# Substitutions in a minibinder against a carboxypeptidase-like regulatory domain

The target is a carboxypeptidase-like regulatory domain-containing protein from Pricia.

Target sequence: MKTVFLFVSLMLSMAAAAQSYGSVSGTIIDMEMNGEPLLFANIELKGAQKSAQTNLNGNFEIAEVDPGTYILAISFPGYETLEMPVKIEQNKRVSVQRELNAKSIDIGAALQAEGISKRQISGLVSSSSR

Starting binder: SDDNDDFLKKIKKALKRIIRALKRGADLDEIEQLVERLIRAIKDAEDKNDDDDDEDDEDFILELKQLVKQARRLKRYLKIIKILKSQ

Predicted complex (target, then binder):
């Protein structure tokens, strides 16, 4: 019966359109600054070709991810990159809270920044007079 | 306002991290991208608050302008460092 075959085909098509995505979200904190939120951290979900950046509160989200296992890479210049496996399941949000650790001081780079004196660097980093 | 003070604190911390990244020998192009992101964030906040008659808003805008100057000075230093390294 052509009518029954068409109806079954339509039902299969509707089932194929069902939502199957998951997501990952989280917070990145700065171990050097006593656990303060890490703004502008780069978040990459390797294998899904998706990325995000942390906001002012150190938060990120990567949505609409196909189920599977991926590598979450968290990076910031001057900090050690953190990679961890994450398993994405349909209709679920994976939540992570991770810390980034600063790299060792590079003596060669400090010498090359000689044109930026200790005083000028202090002025650039100095808190407001508040 | 408390929101303006919180924003300033976060921006100052971001600038401090960028300076430390430079001291740690992080990639200069990545540092420059961070400085440009910081300047955009500061200028966006400045544009939202320009010419309001509130006295607190005036102090906030002045601090934002000072932070932009600091970030632009840092960007200039990065350019000099790149030139010195290209020899």
């Amino acid at each position: 019966m052509k009518t029954v075959f068409l109806f079954v085909s339509l039902m299969l098509s509707m089932a194929a359109a069902a939502q199957s995505y998951g997501s990952v979200s989280g917070t990145i904190i700065d171990m050097e600054m006593n656990g303060e939120p890490l703004l502008f951290a780069n978040i990459e979900l390797k294998g899904a070709q998706k990325s995000a950046q942390t906001n002012l509160n150190g938060n990120f989200e990567i949505a609409e991810v196909d189920p599977g296992t991926y590598i979450l890479a968290i990076s910031f210049p001057g900090y050690e990159t953190l990679e961890m496996p994450v398993k994405i399941e349909q209709n679920k949000r994976v939540s992570v809270q991770r810390e980034l650790n600063a790299k060792s001081i590079d003596i060669g780079a400090a010498l090359q920044a000689e044109g930026i004196s200790k005083r000028q660097i202090s002025g650039l980093v100095s808190s407001s007079s508040r | 306002s408390d929101d303006n003070d919180d924003f300033l604190k976060k921006i100052k911390k971001a600038l401090k991290r960028i300076i430390r990244a430079l001291k740690r020998g992080a990639d200069l192009d990545e540092i420059e991208q961070l400085v440009e992101r910081l300047i955009r964030a500061i200028k966006d906040a400045e544009d939202k608050n320009d010419d309001d008659d509130d006295e607190d808003d005036e102090d906030f805008i002045l601090e934002l302008k000072q932070l932009v100057k600091q970030a632009r000075r840092l960007k200039r230093y990065l350019k000099i460092i790149k030139i010195l390294k290209s020899q």

All structures and binding effects here are predicted by a model, and none is an experimental finding.

## K13L

What happens when the binder's K13, in helix 1, becomes leucine? The predicted effect is positive, and this mutant becomes the baseline. The lysine lies against target M33 and E36, forming a salt bridge with the latter, while leucine keeps only nonpolar contact with E36. As the pose shifts, binder K9 takes over the bridge and R20 reaches target M33, though binder I19 and Y77 lose target I121 and Q120. Leucine may suffice because a neighbor can supply the charge.

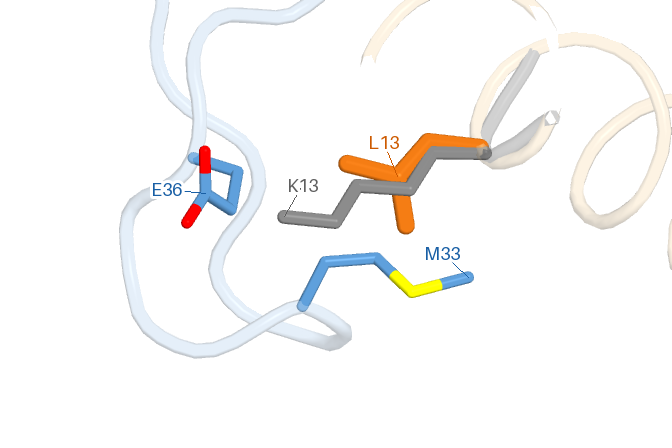
K13L near target M33 and E36, with the old binder laid onto the new pose; close-ups show old side chains in gray, new ones in orange and target residues in blue. Only one of the repeated predictions is pictured each time, with dashes for its possible hydrogen bonds; a bond that most other predictions lack is treated as absent in the text.

## R17K, K23F, A26V and E30H

How does the binder fare with these changes across helix 1, the loop and helix 2? They are predicted to be very harmful, leaving no reliable pose. Binder R17 normally bridges to target D30, hydrogen-bonds to the P37 backbone and rests against M33, L38 and F76. Lysine keeps the charge but may not reproduce that network. The other substitutions, including those beside target P77 at 26 and 30, could also be responsible.

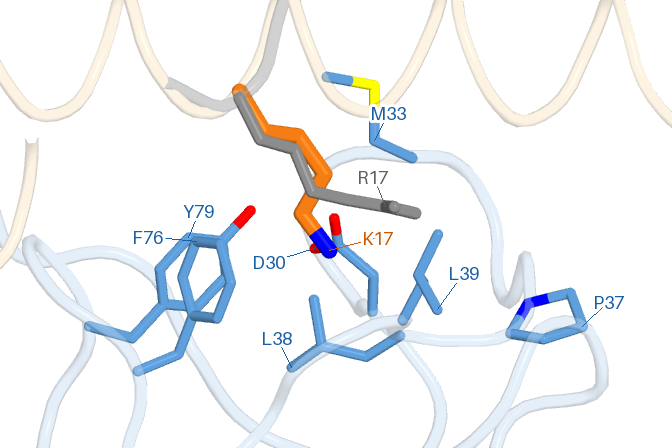
R17K laid onto the earlier pose, near target D30, M33, P37 and F76.

## Y77F

Does binder Y77, in helix 3, need its hydroxyl? Removing it is predicted to be harmless, and the baseline stays. Tyrosine's contact with target L124 disappears with phenylalanine, which suggests that it contributes little.

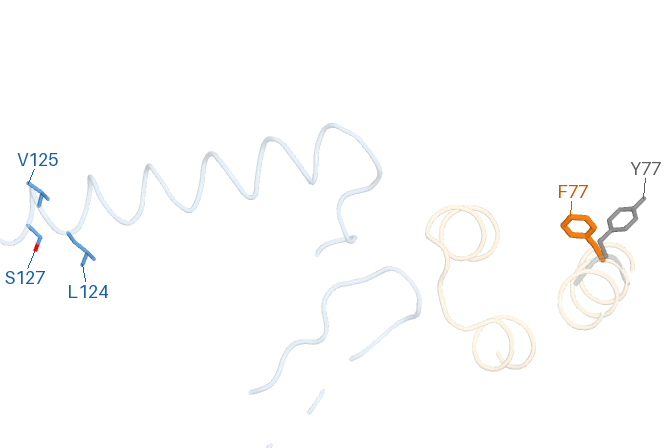
Y77F with target L124, V125 and S127.

## F7I

Can isoleucine stand in for binder F7 in helix 1? The predicted effect is strongly negative. Phenylalanine rests on target L56, whereas isoleucine finds no stable partner, and a new contact between binder E30 and target P77 does not compensate. Hydrophobicity alone seems insufficient without the ring's reach and broad face.

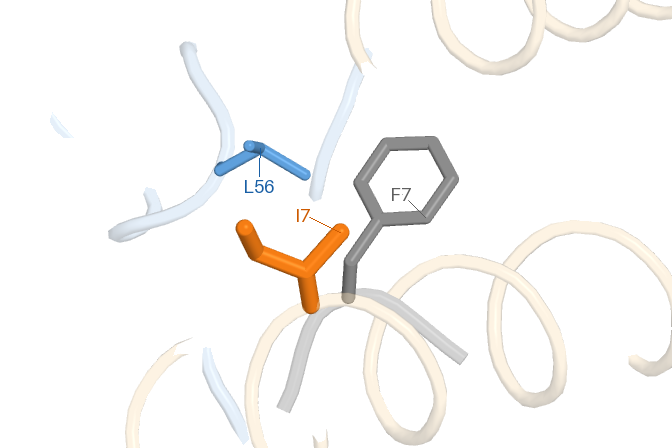
F7I beside target L56.

## R37L, R73P, I81F and K85Y

What follows from one substitution in helix 2 and three in helix 3? The set is predicted to be severely harmful, and the model cannot place the binder with certainty. Binder R37 lies along target F40 and Q53 and hydrogen-bonds to N42, a bond leucine cannot make. The other sites have little or no target contact, but proline at 73 could disrupt its helix, so the cause stays open.

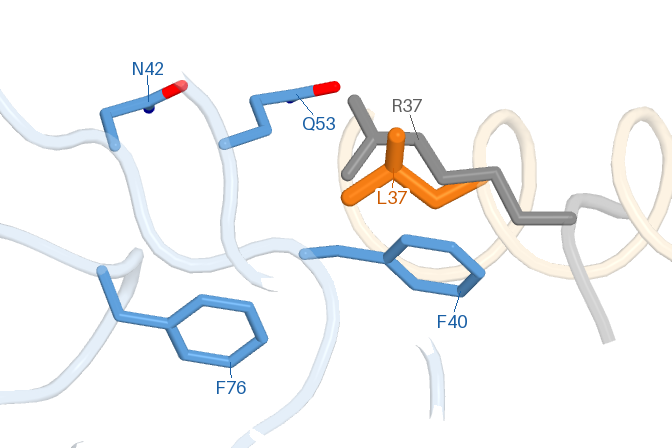
R37L with target F40, N42, Q53 and F76.

## K9Y, A14W, K23Y and E30W

Is there room for these aromatic residues in helices 1 and 2? Their predicted effect is heavily negative, with no dependable binding arrangement. Tyrosine at 9 gives up the charge that pairs with target E36. Tryptophans replace residues that just graze target L39 and P77 and may crowd the interface, though no substitution is tested alone.

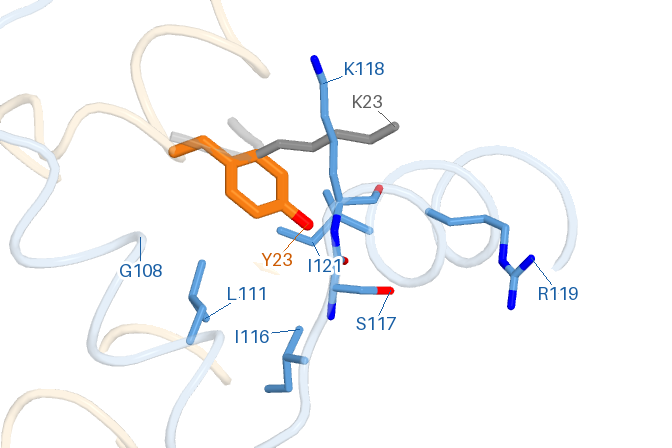
K23Y with target residues including I116, K118 and I121.

## I81L

Does leucine differ from isoleucine at binder position 81, late in helix 3? The predicted effect is neutral, so I81 stays. Only a faint contact with target I116 is lost, and it evidently matters little.

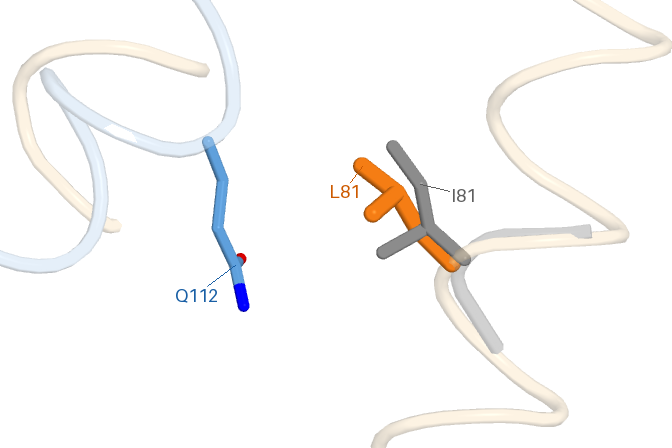
I81L and target Q112, with the old binder laid onto the new pose.

## I19L

What about the same exchange at binder position 19, in helix 1? It is predicted to be harmless but brings no gain, and is not kept. Contact with target V125 gives way to a light brush against L124. The target's C-terminal stretch seems indifferent to this change of shape.

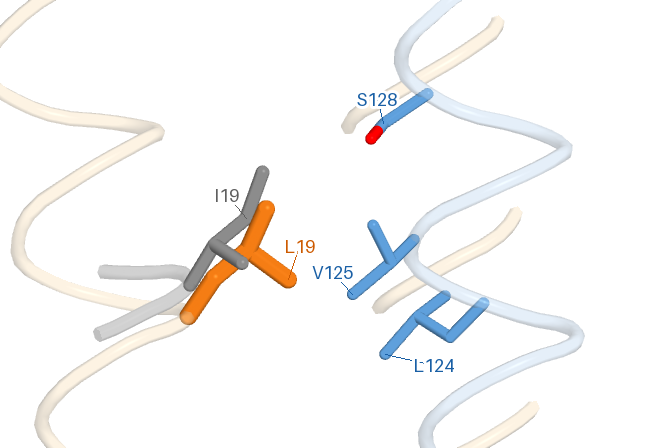
I19L near target L124, V125 and S128.

## L74F

How does a ring at binder position 74, in helix 3, compare with leucine? Predicted binding is essentially unchanged, and the baseline stands. A marginal contact with target V125 vanishes, while binder R24 and E30 gain contacts with target K103 and P77 to no clear benefit.

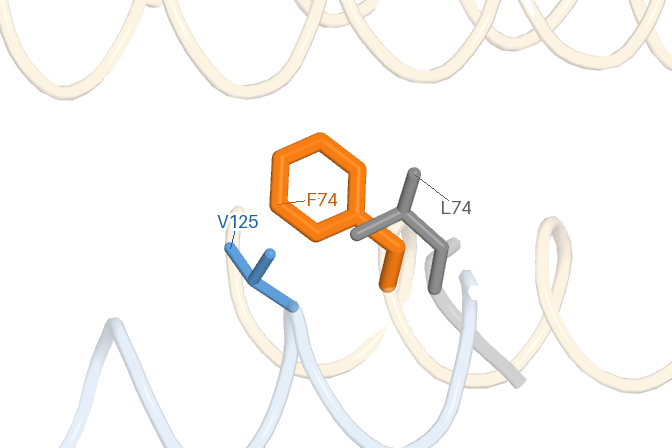
L74F near target V125.

## L13K, G25V, Q70S and K85N

What if lysine returns to 13 alongside changes in the loop and helix 3? The predicted effect is sharply negative, and no trustworthy pose emerges. The reversal removes the favored leucine beside target E36, but the starting binder docks with lysine there, so that is probably not the whole cause. Binder G25 has no steady target partner, yet valine might strain the turn. Positions 70 and 85 only skim the target.

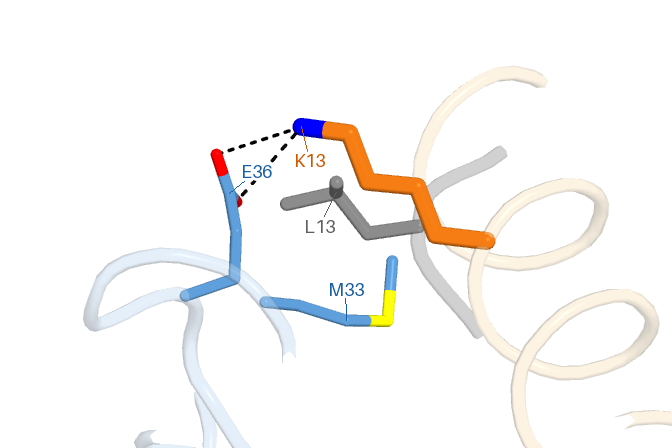
L13K beside target M33 and E36.

## L22R, L38Q, Q70R and L74F

Can the binder absorb substitutions in all three helices? This mutant is predicted to be very harmful, with its placement unresolved. Glutamine puts a polar group where binder L38 meets target F40, and arginine adds charge where binder L22 grazes target I121. Either might be costly. L74F is neutral alone, and Q70R alters only a peripheral contact.

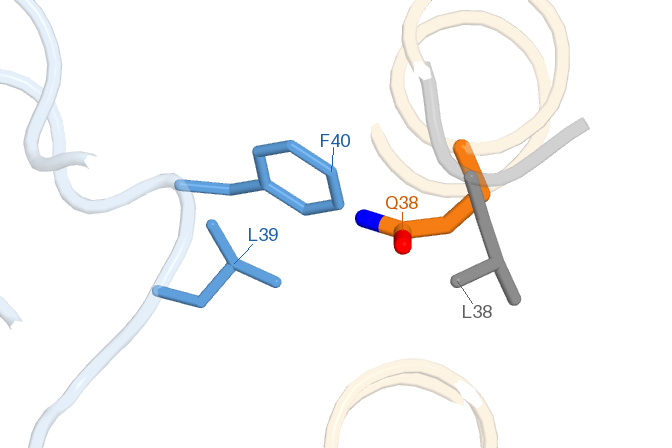
L38Q laid onto the earlier pose, beside target L39 and F40.

## R24W

What does tryptophan do at binder position 24, at the end of helix 1? It is predicted to be helpful and joins the baseline. Arginine's salt bridge to target E32 and hydrogen bond to the K103 backbone are lost, but the ring lies against G78, K103 and I105. Binder R20 now hydrogen-bonds to the target's G78 and K103 backbones. Broader packing and those bonds plausibly outweigh the losses, which include binder R20's contact with target M33, A26's with P77 and R37's bond to N42.

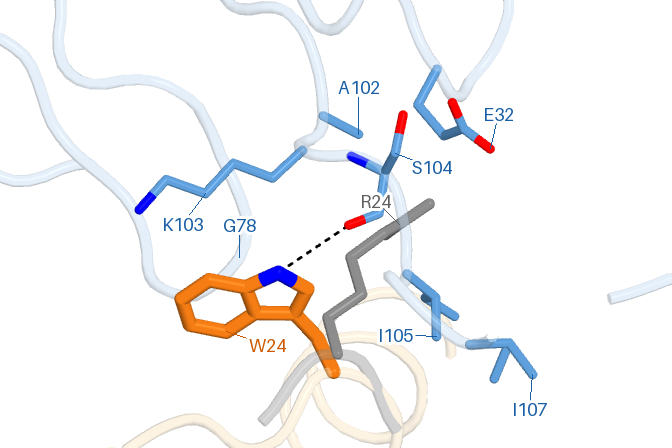
R24W among target E32, G78, K103 and I105.

## L13R, R17H, W24R and L34I

How do these changes in helices 1 and 2 fare together? Their predicted effect is strongly negative, and the model settles on no credible pose. Histidine is shorter than binder R17 and usually uncharged, so it probably cannot maintain the bridge to target D30. Isoleucine reshapes the contact of binder L34 with target F40, F76 and P77. Both earlier gains are also replaced, so no single substitution can be blamed.

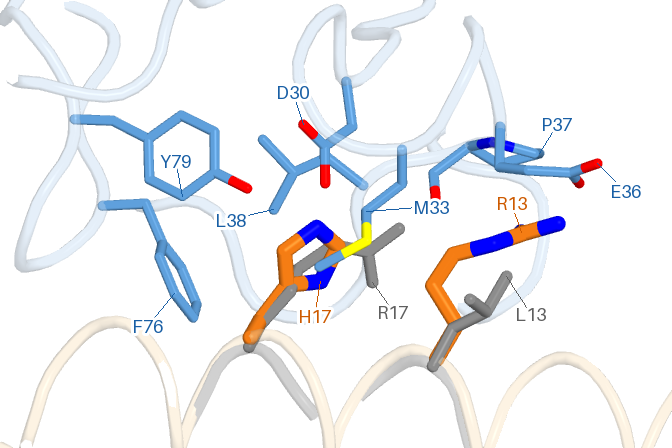
R17H and L13R laid onto the earlier pose, near target D30, M33, E36 and F76.

## R20N

Can asparagine replace binder R20 in helix 1? The substitution is predicted to be highly harmful. The salt bridge to target E32 and the hydrogen bonds to the G78 and K103 backbones all disappear, leaving a slight touch on M33. Binder W24 trades target K103 for Y79 and A102 without rescuing the mutant. Length and positive charge both appear valuable at 20.

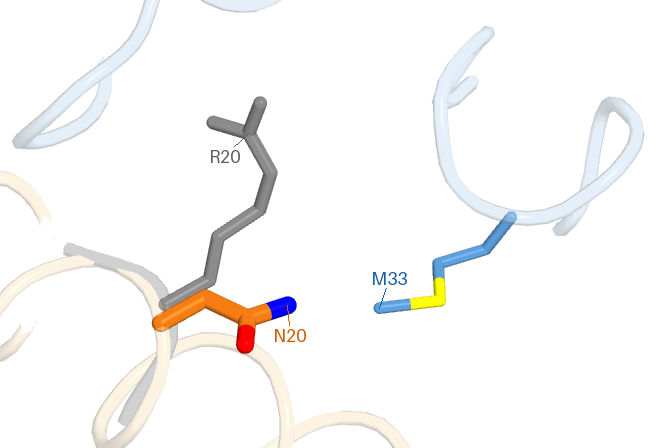
N20 of the R20N mutant near target M33, with the old binder laid onto the new pose.

## K16E

What does reversing the charge of binder K16, in helix 1, do? The predicted effect is negative, though milder than that of R20N. Lysine lies against target M33, which glutamate hardly reaches. An acid may also be unwelcome facing a loop that carries target E32 and E36.

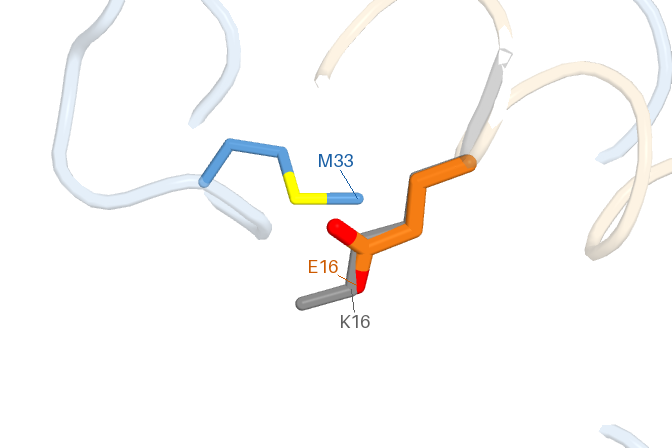
K16E beside target M33, with the old binder laid onto the new pose.

## K10Q, W24R, Q70K and K75L

What comes of pairing these helix 1 substitutions with two in helix 3? The combination is predicted to be helpful, and all four enter the baseline. Binder Q10 keeps lysine's contact with target L56, drops the hydrogen bond to N57, and gains a hydrogen bond to E36 and contact with P37. Binder R24 restores its bridge to target E32 and A26 returns to P77, while R20 loses its backbone bonds. Positions 70 and 75 have no steady target contact before or after. Q10 is a plausible contributor, but nothing isolates it or shows that arginine alone beats tryptophan at 24.

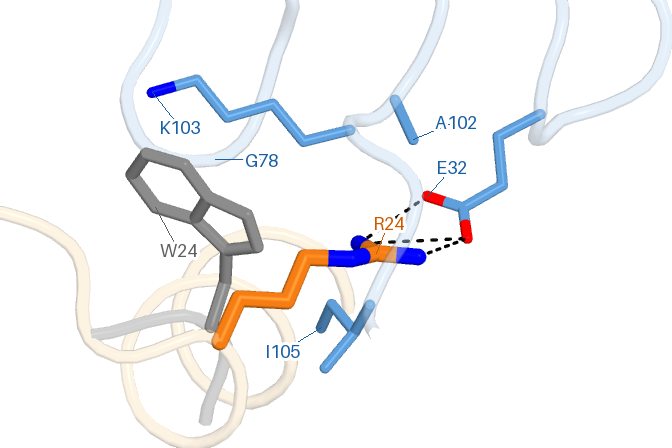
W24R near target E32, G78 and I105, with the old binder laid onto the new pose.

## K12R

Does it matter which basic residue occupies binder position 12, in helix 1? The predicted effect is negligible, and K12 stays. Neither side chain holds a target contact, and a renewed contact between binder I19 and target V125 makes no evident difference.

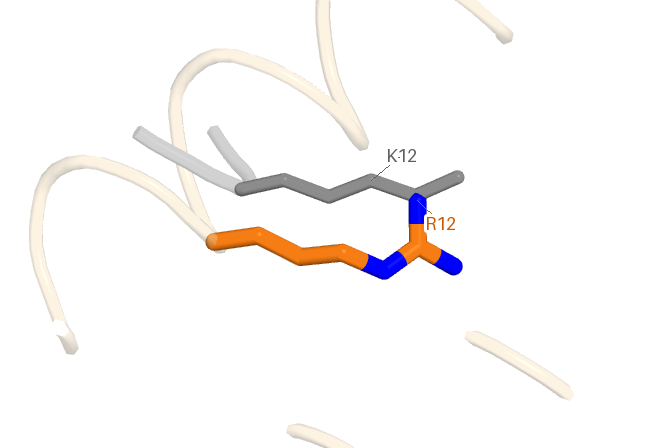
K12R, with no target residue close enough to be drawn.

## K9I, E30D, I31F and R76K

How does the binder respond to these changes across its helices? They are predicted to be very harmful. Isoleucine at 9 loses the salt bridge to target E36, while position 76 stays out of contact. Binder D30 and F31 press more fully against target P77, but A21 and A26 lose it, and R24 exchanges target G78 for I107. The missing bridge or the rearranged packing could explain the decline.

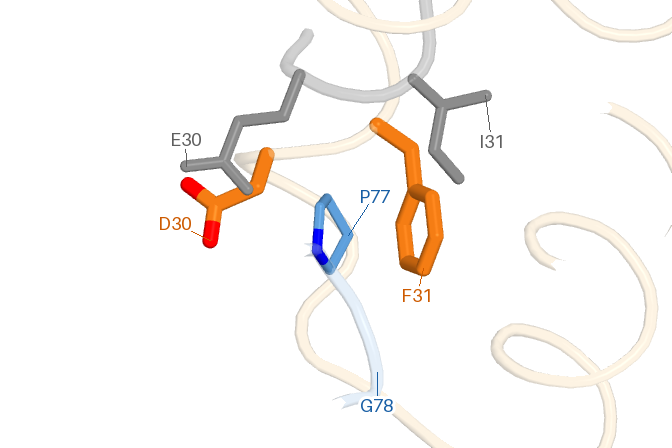
I31F and E30D beside target P77 and G78.

## R20F, L34M, R37F and Y77A

Can nonpolar residues serve at these sites, spread over all three helices? The predicted effect is severely negative, and docking becomes uncertain. Phenylalanine at 20 cannot bridge to target E32, echoing R20N. The helix 2 substitutions also alter both binder L34 and R37 against target F40, whereas Y77 has no steady contact to lose. Their separate effects are unknown.

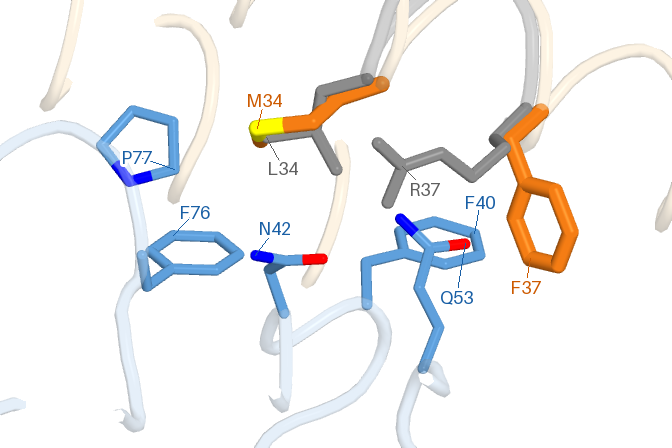
L34M and R37F with target F40, N42, Q53, F76 and P77.

## The resulting binder

The best design carries K10Q, K13L, Q70K and K75L, with arginine back at 24. Its interface is modelled with confidence, and its predicted binding is far better than the start's.

Final binder: SDDNDDFLKQIKLALKRIIRALKRGADLDEIEQLVERLIRAIKDAEDKNDDDDDEDDEDFILELKQLVKKARRLLRYLKIIKILKSQ

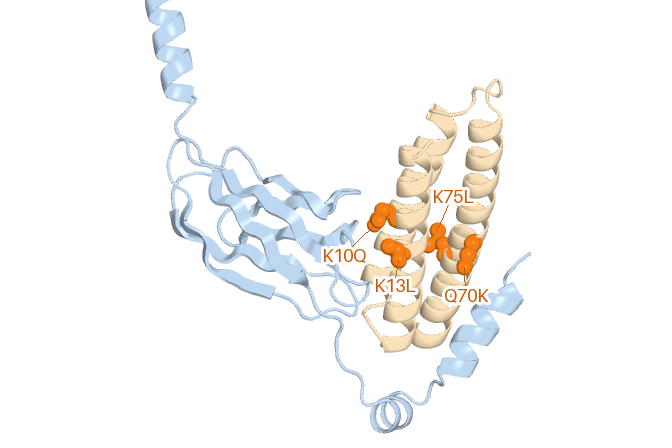
The whole final complex, with the target in pale blue, the binder in pale orange and side chains that differ from the start as orange spheres.

## What this target wants

The predictions favor an interface carried by binder helices 1 and 2. Helix 1 presents long, basic side chains to the target's acids: K9 to E36, R17 to D30, and R20 and R24 to E32. Position 24 also accepts tryptophan against target G78 and I105. Between the charges, the predictions favor leucine at 13 and lysine over glutamate at 16, both beside target M33. An aromatic ring at 7 covers target L56, and glutamine at 10 fits beside E36 and P37.

Small binder residues A21 and A26 meet target P77, while L34, R37 and L38 cover target F40. Support for these, and for K9 and R17, rests on contacts and combined substitutions only.

The clearest things to avoid are losing the ring at 7, putting a short neutral residue at 20 and placing an acid at 16. Conservative changes at binder positions 12, 19, 74, 77 and 81 are predicted to be harmless but offer no gain.